# Designing a minibinder for Mediator subunit 22

The target is Mediator of RNA polymerase II transcription subunit 22, from Annelida.

Target sequence: MSKSQTTAKVLPPTKESQLKSYQKRLKDDVRSMYENFSEIFKLVKIDEDSVLGKPSQAEQDRYEIEVRAANMVRAAESLMRLVSEIKQFLILNDFAQVNEALKQNVDYYMRAQNKIDSHINIIREEMINELYDLEEEYYSSQYK

Starting binder: GVTERDFRDKARDAIRDLADADDRDDVKKAGRSWEDALKDLAELFDDWGGFDELADLLDDDVDDFIDAIRDIA

The predicted pose of the binder on its target:
Amino acid sequence: MSKSQTTAKVLPPTKESQLKSYQKRLKDDVRSMYENFSEIFKLVKIDEDSVLGKPSQAEQDRYEIEVRAANMVRAAESLMRLVSEIKQFLILNDFAQVNEALKQNVDYYMRAQNKIDSHINIIREEMINELYDLEEEYYSSQYK
Amino acid sequence: GVTERDFRDKARDAIRDLADADDRDDVKKAGRSWEDALKDLAELFDDWGGFDELADLLDDDVDDFIDAIRDIA
């Protein structure tokens, strides 16, 4: 069982809240990458199959592709920052957990940590299910 | 295993492939490069623990997305 952390020992926000924030940021960044890539691919496919006679429409499509690519760059940079933040969070929390385990052993903190960890796992399962549901709705709406 | 730098390098390569894409096949190539980058990210999270389920989701979603694009073409 992981060593419980009090709010006084956990960096603000709490460990549970920080893990939820990381999971949400990951989901948001990956979703942004998929959505922007899908739109770029649609625009490239349409131009290849289209009989567009208007140069202004082709320029608008190229501009949208550039904006979408910039959004993908922004999402990739956000993921790189997220990776660095999670790495630092894990190092700091591992060090703090070892110190806490060596210095104190209190039933209250252990019970609170177990409850928080259980809630985090439930939320992770809900996020995974929501990602599957959103992906299926997104692709179904595109192909229906 | 996979490092943060490995993910960063592949993500940058995938974005360059997309920016240089001239046709549908180039866009598909960029998509595969992106899949490689996201699989590195999933492996990185799997190595760190606590994110195994998100790592699995990334692998499944990327494969399904690329396969769907391939089937449309």
């Amino acid at each position: 069982m992981s060593k419980s952390q009090t709010t006084a020992k956990v960096l603000p926000p709490t460990k549970e809240s920080q893990l939820k924030s990381y999971q949400k940021r990951l989901k948001d960044d990956v979703r942004s990458m998929y959505e922007n890539f899908s739109e770029i691919f649609k625009l490239v496919k349409i131009d290849e199959d289209s009989v567009l006679g208007k140069p202004s429409q082709a320029e608008q499509d190229r501009y949208e592709i550039e904006v979408r690519a910039a959004n993908m760059v922004r999402a990739a940079e956000s993921l790189m920052r997220l990776v660095s933040e999670i790495k630092q969070f894990l190092i700091l929390n591992d060090f703090a957990q070892v110190n806490e385990a060596l210095k104190q052993n209190v039933d209250y903190y252990m019970r609170a940590q177990n409850k928080i960890d259980s809630h985090i796992n439930i939320i992770r399962e809900e996020m995974i299910n929501e990602l599957y549901d959103l992906e299926e709705e997104y692709y179904s709406s595109q192909y229906k | 295993g996979v490092t943060e730098r490995d993910f960063r390098d592949k993500a940058r390569d995938a974005i360059r492939d997309l920016a240089d894409a001239d046709d549908r096949d180039d866009v598909k190539k960029a998509g595969r490069s992106w899949e490689d980058a996201l699989k590195d990210l999933a492996e990185l999270f799997d190595d760190w623990g606590g994110f195994d389920e998100l790592a699995d989701l990334l692998d499944d979603d990327v494969d399904d997305f690329i396969d769907a694009i391939r089937d449309i073409a």

Every structure and outcome here is a model's prediction about the interface, not a laboratory measurement.

## Around target L79 and M72

We begin with A11D+L41Y+L44M+F51V, and the predicted call is worse than the starting design. The binder's Y41 and M44 touch more of the target, but the pose shifts, position 51 trades target I86 for L90, and binder E4 loses its hydrogen bond to target S84. More contact need not mean a better fit.

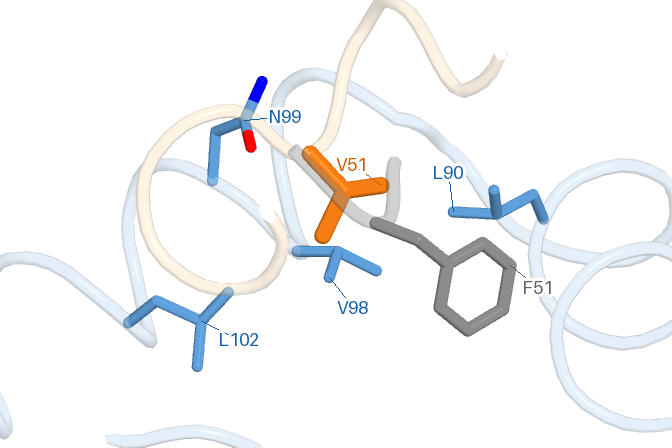
F51V with target L90, V98, N99 and L102, the old binder laid onto the new pose; in close-ups, old side chains are gray, new ones orange and target residues blue. Only one of the repeated predictions is pictured each time, with dashes for its possible hydrogen bonds; the description keeps to bonds found in a majority of the models.

The bottom line on W34R is much poorer predicted binding. The binder's W34 lies against target M33 and M72, and with arginine the model finds no convincing placement. Presumably a charged group is a poor replacement for a broad ring between two methionines.

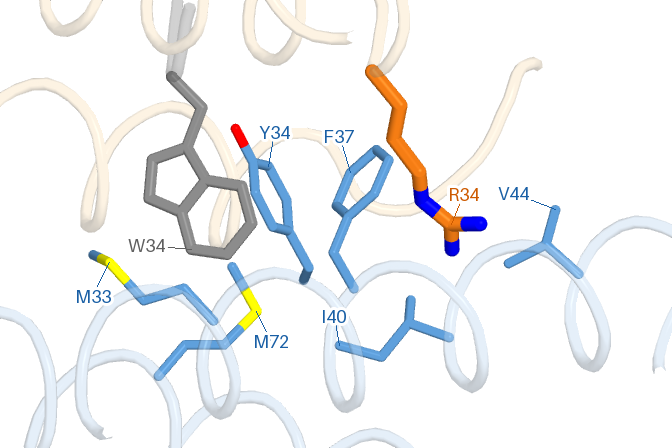
W34R laid onto the earlier pose, with target M33, Y34, F37 and M72.

For F7M+I72V, the predicted binding outlook is negative. The binder's F7 rests on target L79 and M80, while its I72 has no consistent partner. Losing the ring is the natural suspect, but the variant's pose is too uncertain to tell.

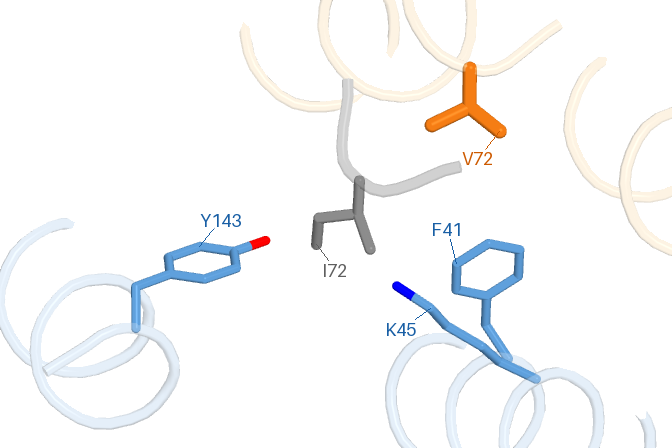
I72V laid onto the earlier pose, with target F41, K45 and Y143.

As for L18A+W34Q, the binder is expected to end up binding worse. Its position 18 keeps target M72 but gives up F37 and I40, and position 34 keeps only target M33. Both substitutions strip nonpolar surface from the same greasy patch, so either could be responsible.

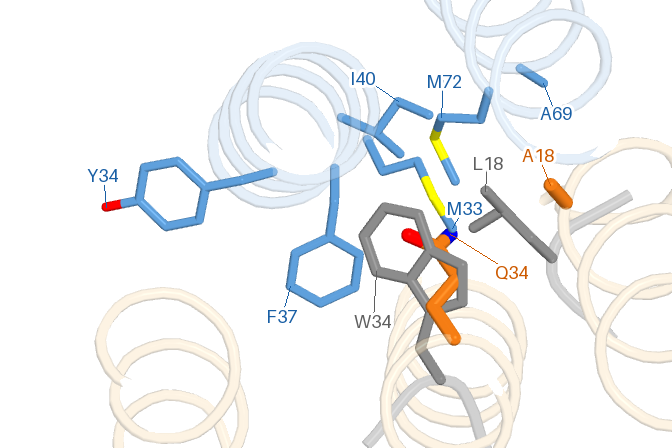
L18A and W34Q with target M33, F37, I40 and M72.

In terms of predicted binding, G31V+W34F+I69L+I72W is a large step backward. Binder G31 and I69 lie by target F37, and W34 is next door on the methionines. Repacking this region may disturb the fit, but no reliable pose emerges to show how.

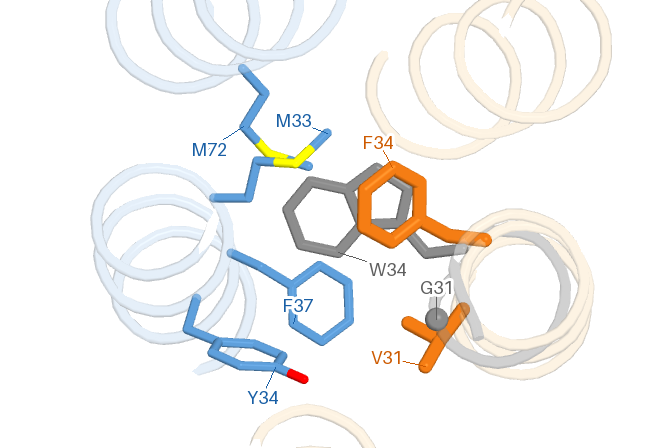
G31V and W34F laid onto the earlier pose, with target M33, Y34, F37 and M72.

## Target V30 and the stretch from A69 to K87

Once R8Y+D61E is in the sequence, predicted affinity is higher, and this becomes the best design so far. Where binder R8 packs only against target M80, Y8 spreads across V73, A76, E77 and M80, a mostly nonpolar surface that suits a flat ring. The longer binder E61 reaches target V30. The pose also shifts, pairing binder R16 with target E66, though binder D20 comes near that same negative charge. We can't divide the credit between the substitutions.

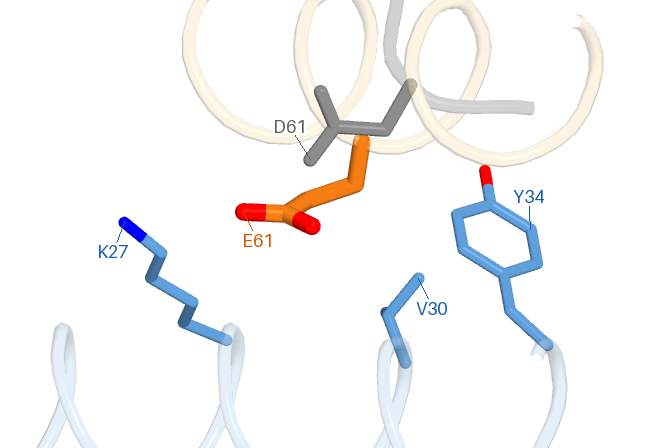
D61E with target K27, V30 and Y34, the old binder laid onto the new pose.

Building on that design, we try E35W+D56P, and the predicted call is far worse. Neither binder position has a steady target contact, and the variant gives no dependable pose. Proline may disrupt the binder's third helix, though the tryptophan could also contribute.

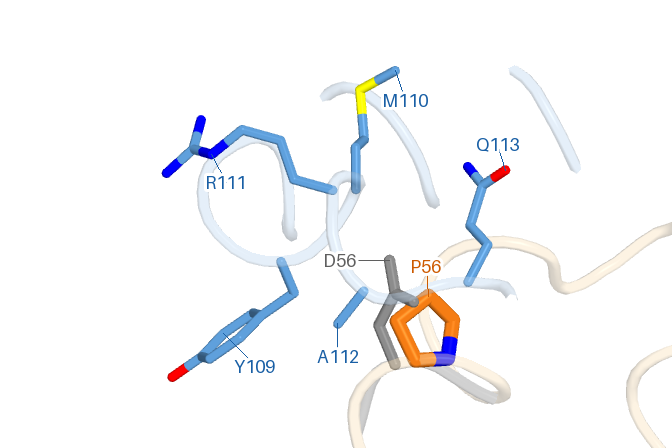
D56P laid onto the earlier pose, with target Y109 through Q113.

The bottom line on R5M+A19V+G31Q+E61S is a steep drop in predicted binding. Binder M5 stays on target M80, while V19 and Q31 settle against target I65 and F37. But S61 no longer reaches target V30, and the binder's Y8 and R16 lose target V73 and E66, respectively. Several features of the best design so far disappear together.

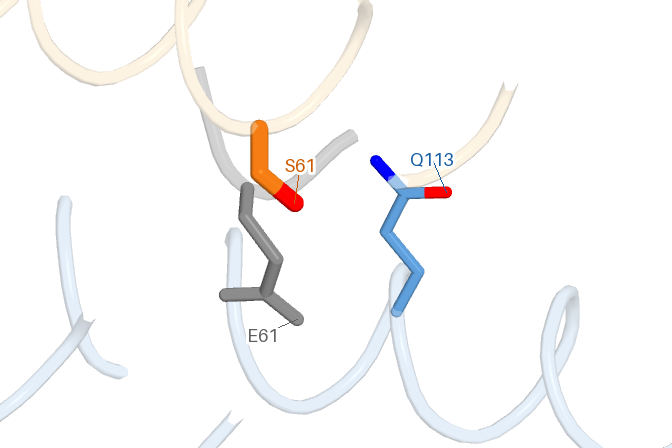
E61S with target Q113, the old binder laid onto the new pose.

For E4L+L41F+A55W+D64N, the predicted outlook is strongly negative. Binder E4 packs on target M80 and V83, hydrogen-bonds to S84 and forms a salt bridge with K87. Leucine can supply neither polar interaction, which may matter, although the variant's placement is unresolved and the other substitutions may share the blame.

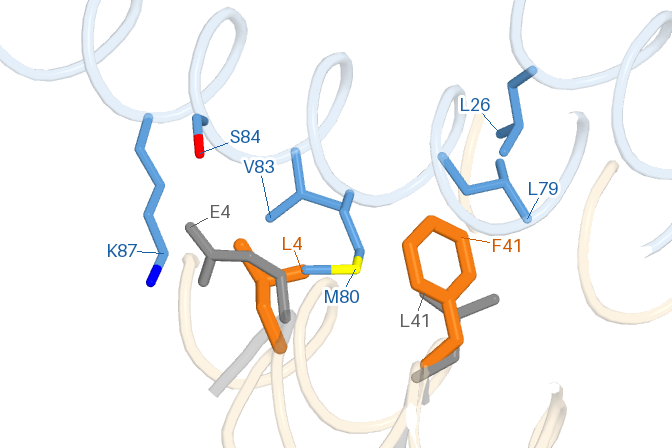
E4L and L41F with target L26, L79, M80, V83, S84 and K87.

As for R12N, the binder ends up binding far worse in the prediction. Its R12 leans on target V73, and with asparagine the model can't place the binder confidently. Perhaps this spot needs some nonpolar surface, which arginine's long stem offers and a short amide does not.

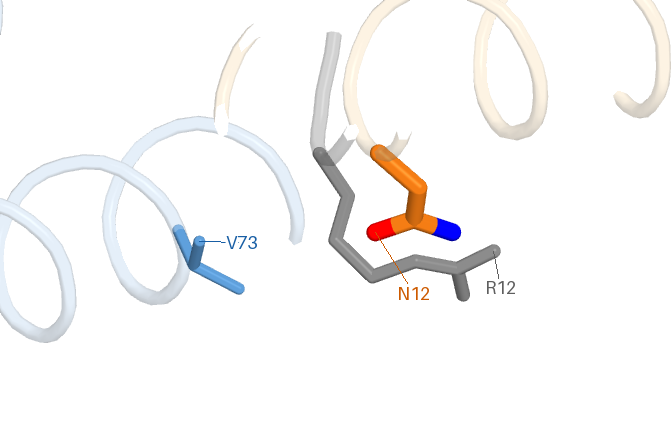
R12N laid onto the earlier pose, with target V73.

In terms of predicted binding, I15A is an improvement over the best design so far, and we carry it forward. Binder I15 packs against target A69, M72 and V73, whereas alanine merely grazes A69 and V73. Meanwhile, binder W34, L41 and F45 pick up target A76, L79 and V83, respectively. The smaller side chain seems to let the neighboring residues seat more snugly.

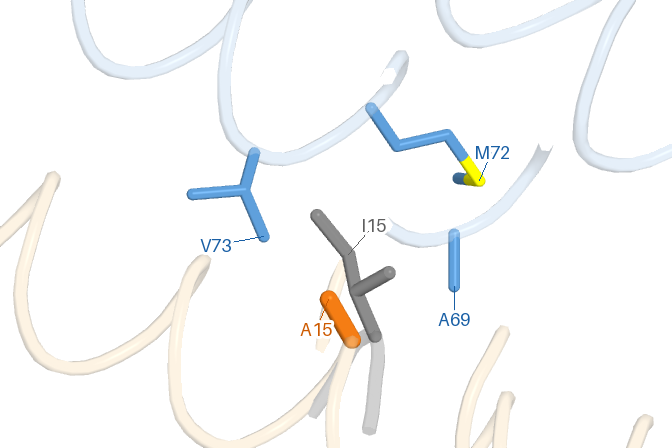
I15A with target A69, M72 and V73.

Once E4Q+W34F+F65Q+I72L is in the sequence, affinity is expected to be lower. Binder Q4 keeps the hydrogen bond to target S84 but, being neutral, forfeits the K87 salt bridge. Binder F34 trades target A76 for Y34, and Q65 lets go of target F37. Binder L72 adds target S38 and K42, apparently without making up the difference.

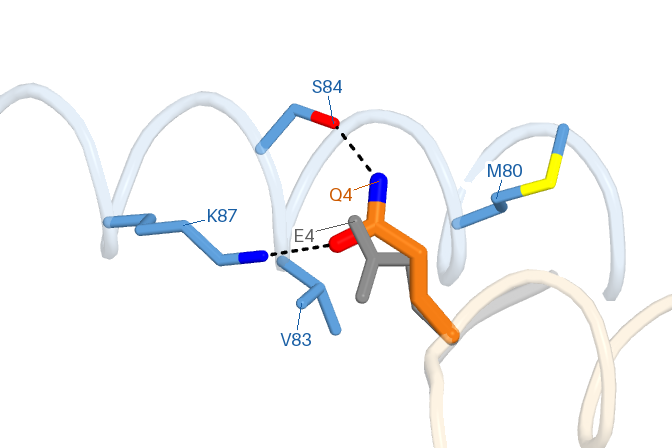
E4Q with target M80, V83, S84 and K87.

For Y8M+L57I, the predicted call is no real difference, so we leave the best design so far as it is. Binder M8 covers target A76, E77 and M80, missing only V73, and I57 adds target K27 to Q23 and L26. Position 8 may therefore not require a ring, although other gains could be masking a loss.

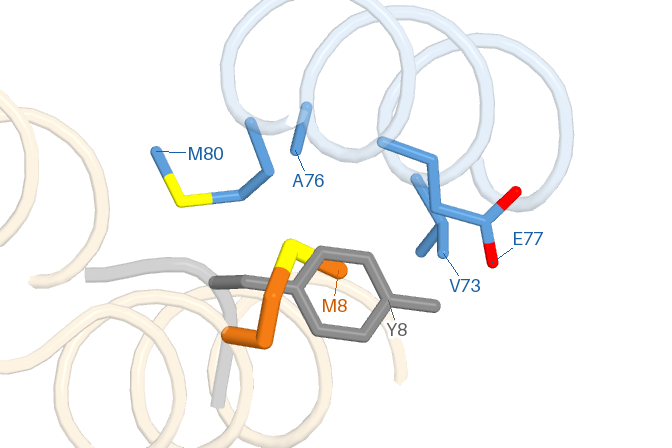
Y8M with target V73, A76, E77 and M80.

The bottom line on E4Y+Y8M+G31N+I72M is much weaker predicted binding. Binder Y4 still rests on target M80 and V83, but the bonds to S84 and K87 are gone. Binder N31 presses on target F37, and M72 adds target S38. Since M8 is tolerated in the previous variant, suspicion falls mainly on the other substitutions.

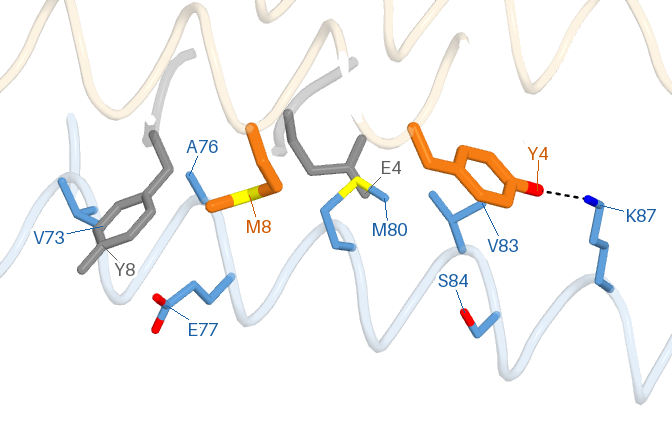
E4Y and Y8M with target V73, A76, E77, M80, V83, S84 and K87.

## From target R31 to V44

For D64Y, the predicted binding outlook is neutral, and we don't keep it. Binder D64 just brushes target Y34, while tyrosine packs against both R31 and Y34. The added contact brings no clear benefit, perhaps because it sits at the edge of the interface.

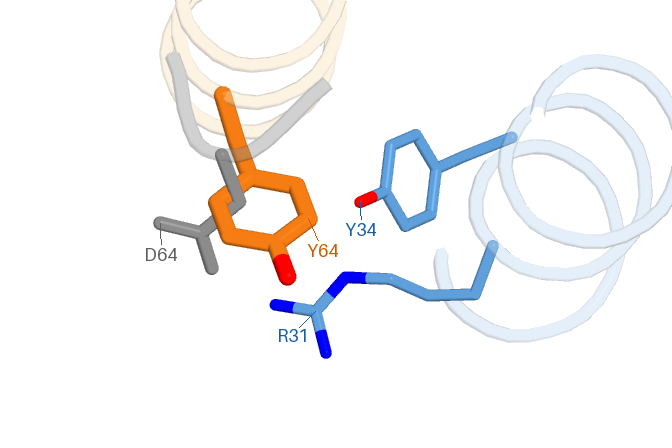
D64Y with target R31 and Y34.

As for V27W, the binder is predicted to bind far worse. Its V27 nestles among target F37, F41 and V44, while tryptophan lies against I40, V44 and I65 instead. The pose shifts, and distant binder E4 loses target V83 and S84. The ring is probably too large for this site, moving the whole binder.

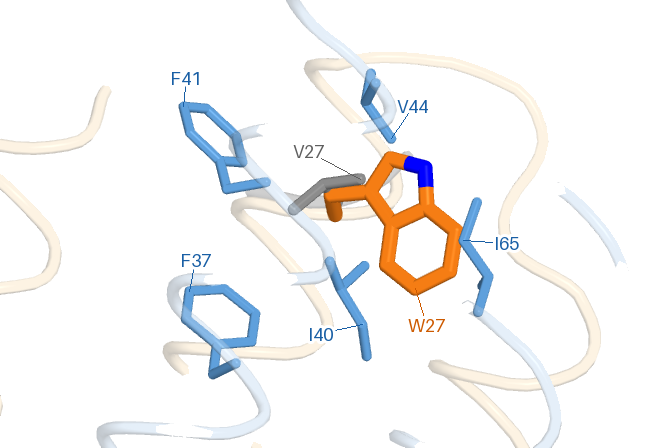
V27W with target F37, I40, F41, V44 and I65.

## Target F37, R62 and the K87 region

In terms of predicted binding, E4V+A19L+D22I+E53L is a major step backward. Binder V4 loses the polar links to target S84 and K87. Position 19 exchanges its backbone hydrogen bond to target R62 for packing on E66 and A69, and in the shifted pose binder L53 meets target K103 and V106. Nonpolar contacts seem a poor trade for the polar ones here.

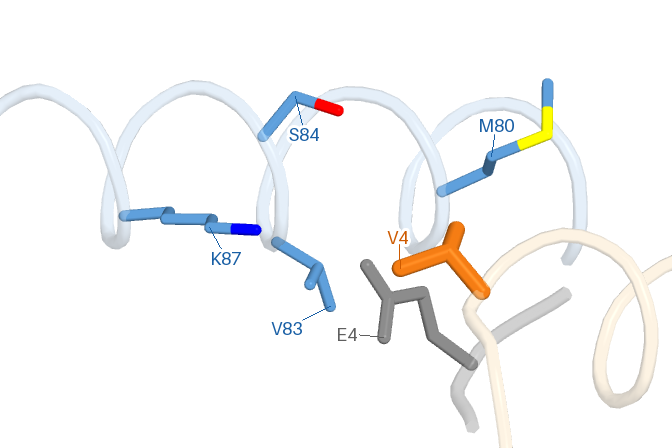
E4V with target M80, V83, S84 and K87.

Once I69K is in the sequence, predicted affinity is lower. Binder K69 still packs against target F37, but binder E4 loses its hydrogen bond to target S84, and W34 slips off target A76. A flexible, charged side chain may seat less well on the aromatic ring, although the local contacts alone don't explain the drop.

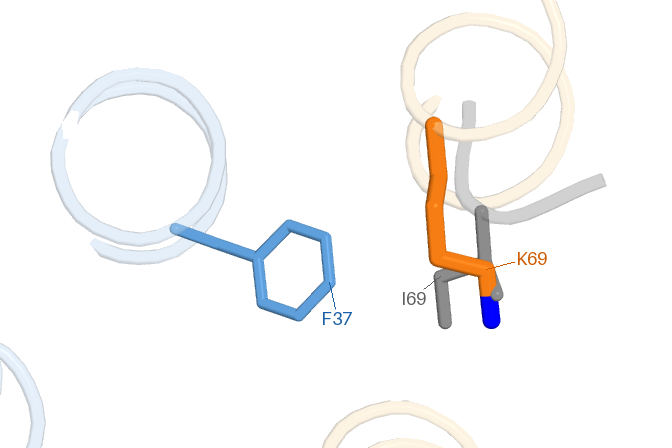
I69K with target F37, the old binder laid onto the new pose.

For R12V+D23N+A42S+W48L, the predicted call is better, and we keep all the substitutions. Binder V12 packs on target V73, which arginine only skims in the best design so far, consistent with a need for nonpolar surface there. Binder L48 holds target I86 and K87 while releasing V83 and L90, and S42 has no steady partner.

Binder N23 removes a negative charge near target E48. That may help the neighboring binder R24, which gains a backbone hydrogen bond to target E48 and salt bridges with E48 and D49. No variant separates these contributions.

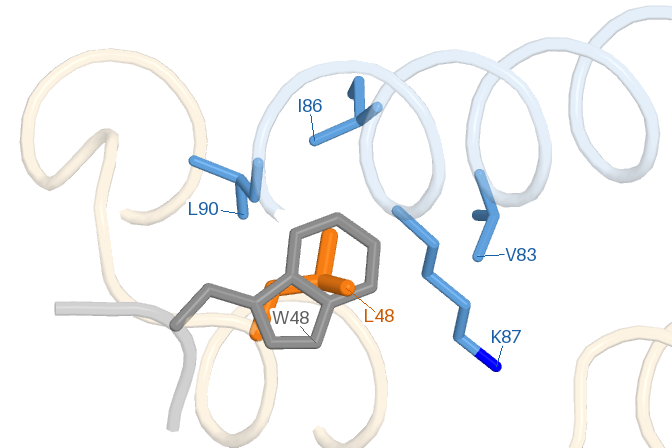
W48L with target V83, I86, K87 and L90.

## The interface as a whole

The best design overall carries R8Y+R12V+I15A+D23N+A42S+W48L+D61E. It is predicted to bind far better than the starting design, with a confidently modelled interface.

Final binder: GVTERDFYDKAVDAARDLADADNRDDVKKAGRSWEDALKDLSELFDDLGGFDELADLLDDEVDDFIDAIRDIA

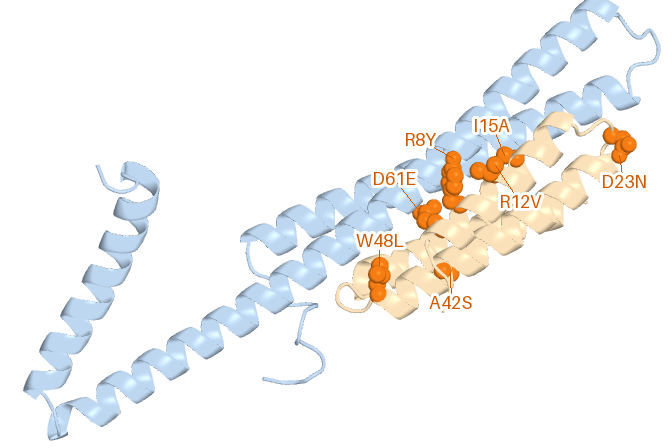
The final complex, with the target pale blue, the binder pale orange and the side chains that differ from the start as orange spheres.

So what does this target want? The predictions favor a closely fitted nonpolar core. Around target M33, F37, F41 and M72, that means tryptophan at binder position 34, compact valine at 27 and hydrophobic side chains at 18, 65 and 69. Along target A69 to M80, they favor a small residue at binder position 15, nonpolar surface at 12, and tyrosine or possibly methionine at 8. Binder F7, L41, F45, L48, F51 and L54 extend the packing toward target L79, I86 and Y22.

Around that core, the favored design pairs its charges: binder E4 with target K87, R24 with target E48 and D49, D22 with target R62, and E61 with target R31.

The predictions argue against a positive charge at binder positions 34 and 69, a bulky ring at 27 and asparagine at 12. Replacing binder E4, enlarging G31 or A19, and putting proline in the third helix also look risky, though these appear only alongside other substitutions. Above all, the predictions favor side chains that fit their site, even when that means making them smaller.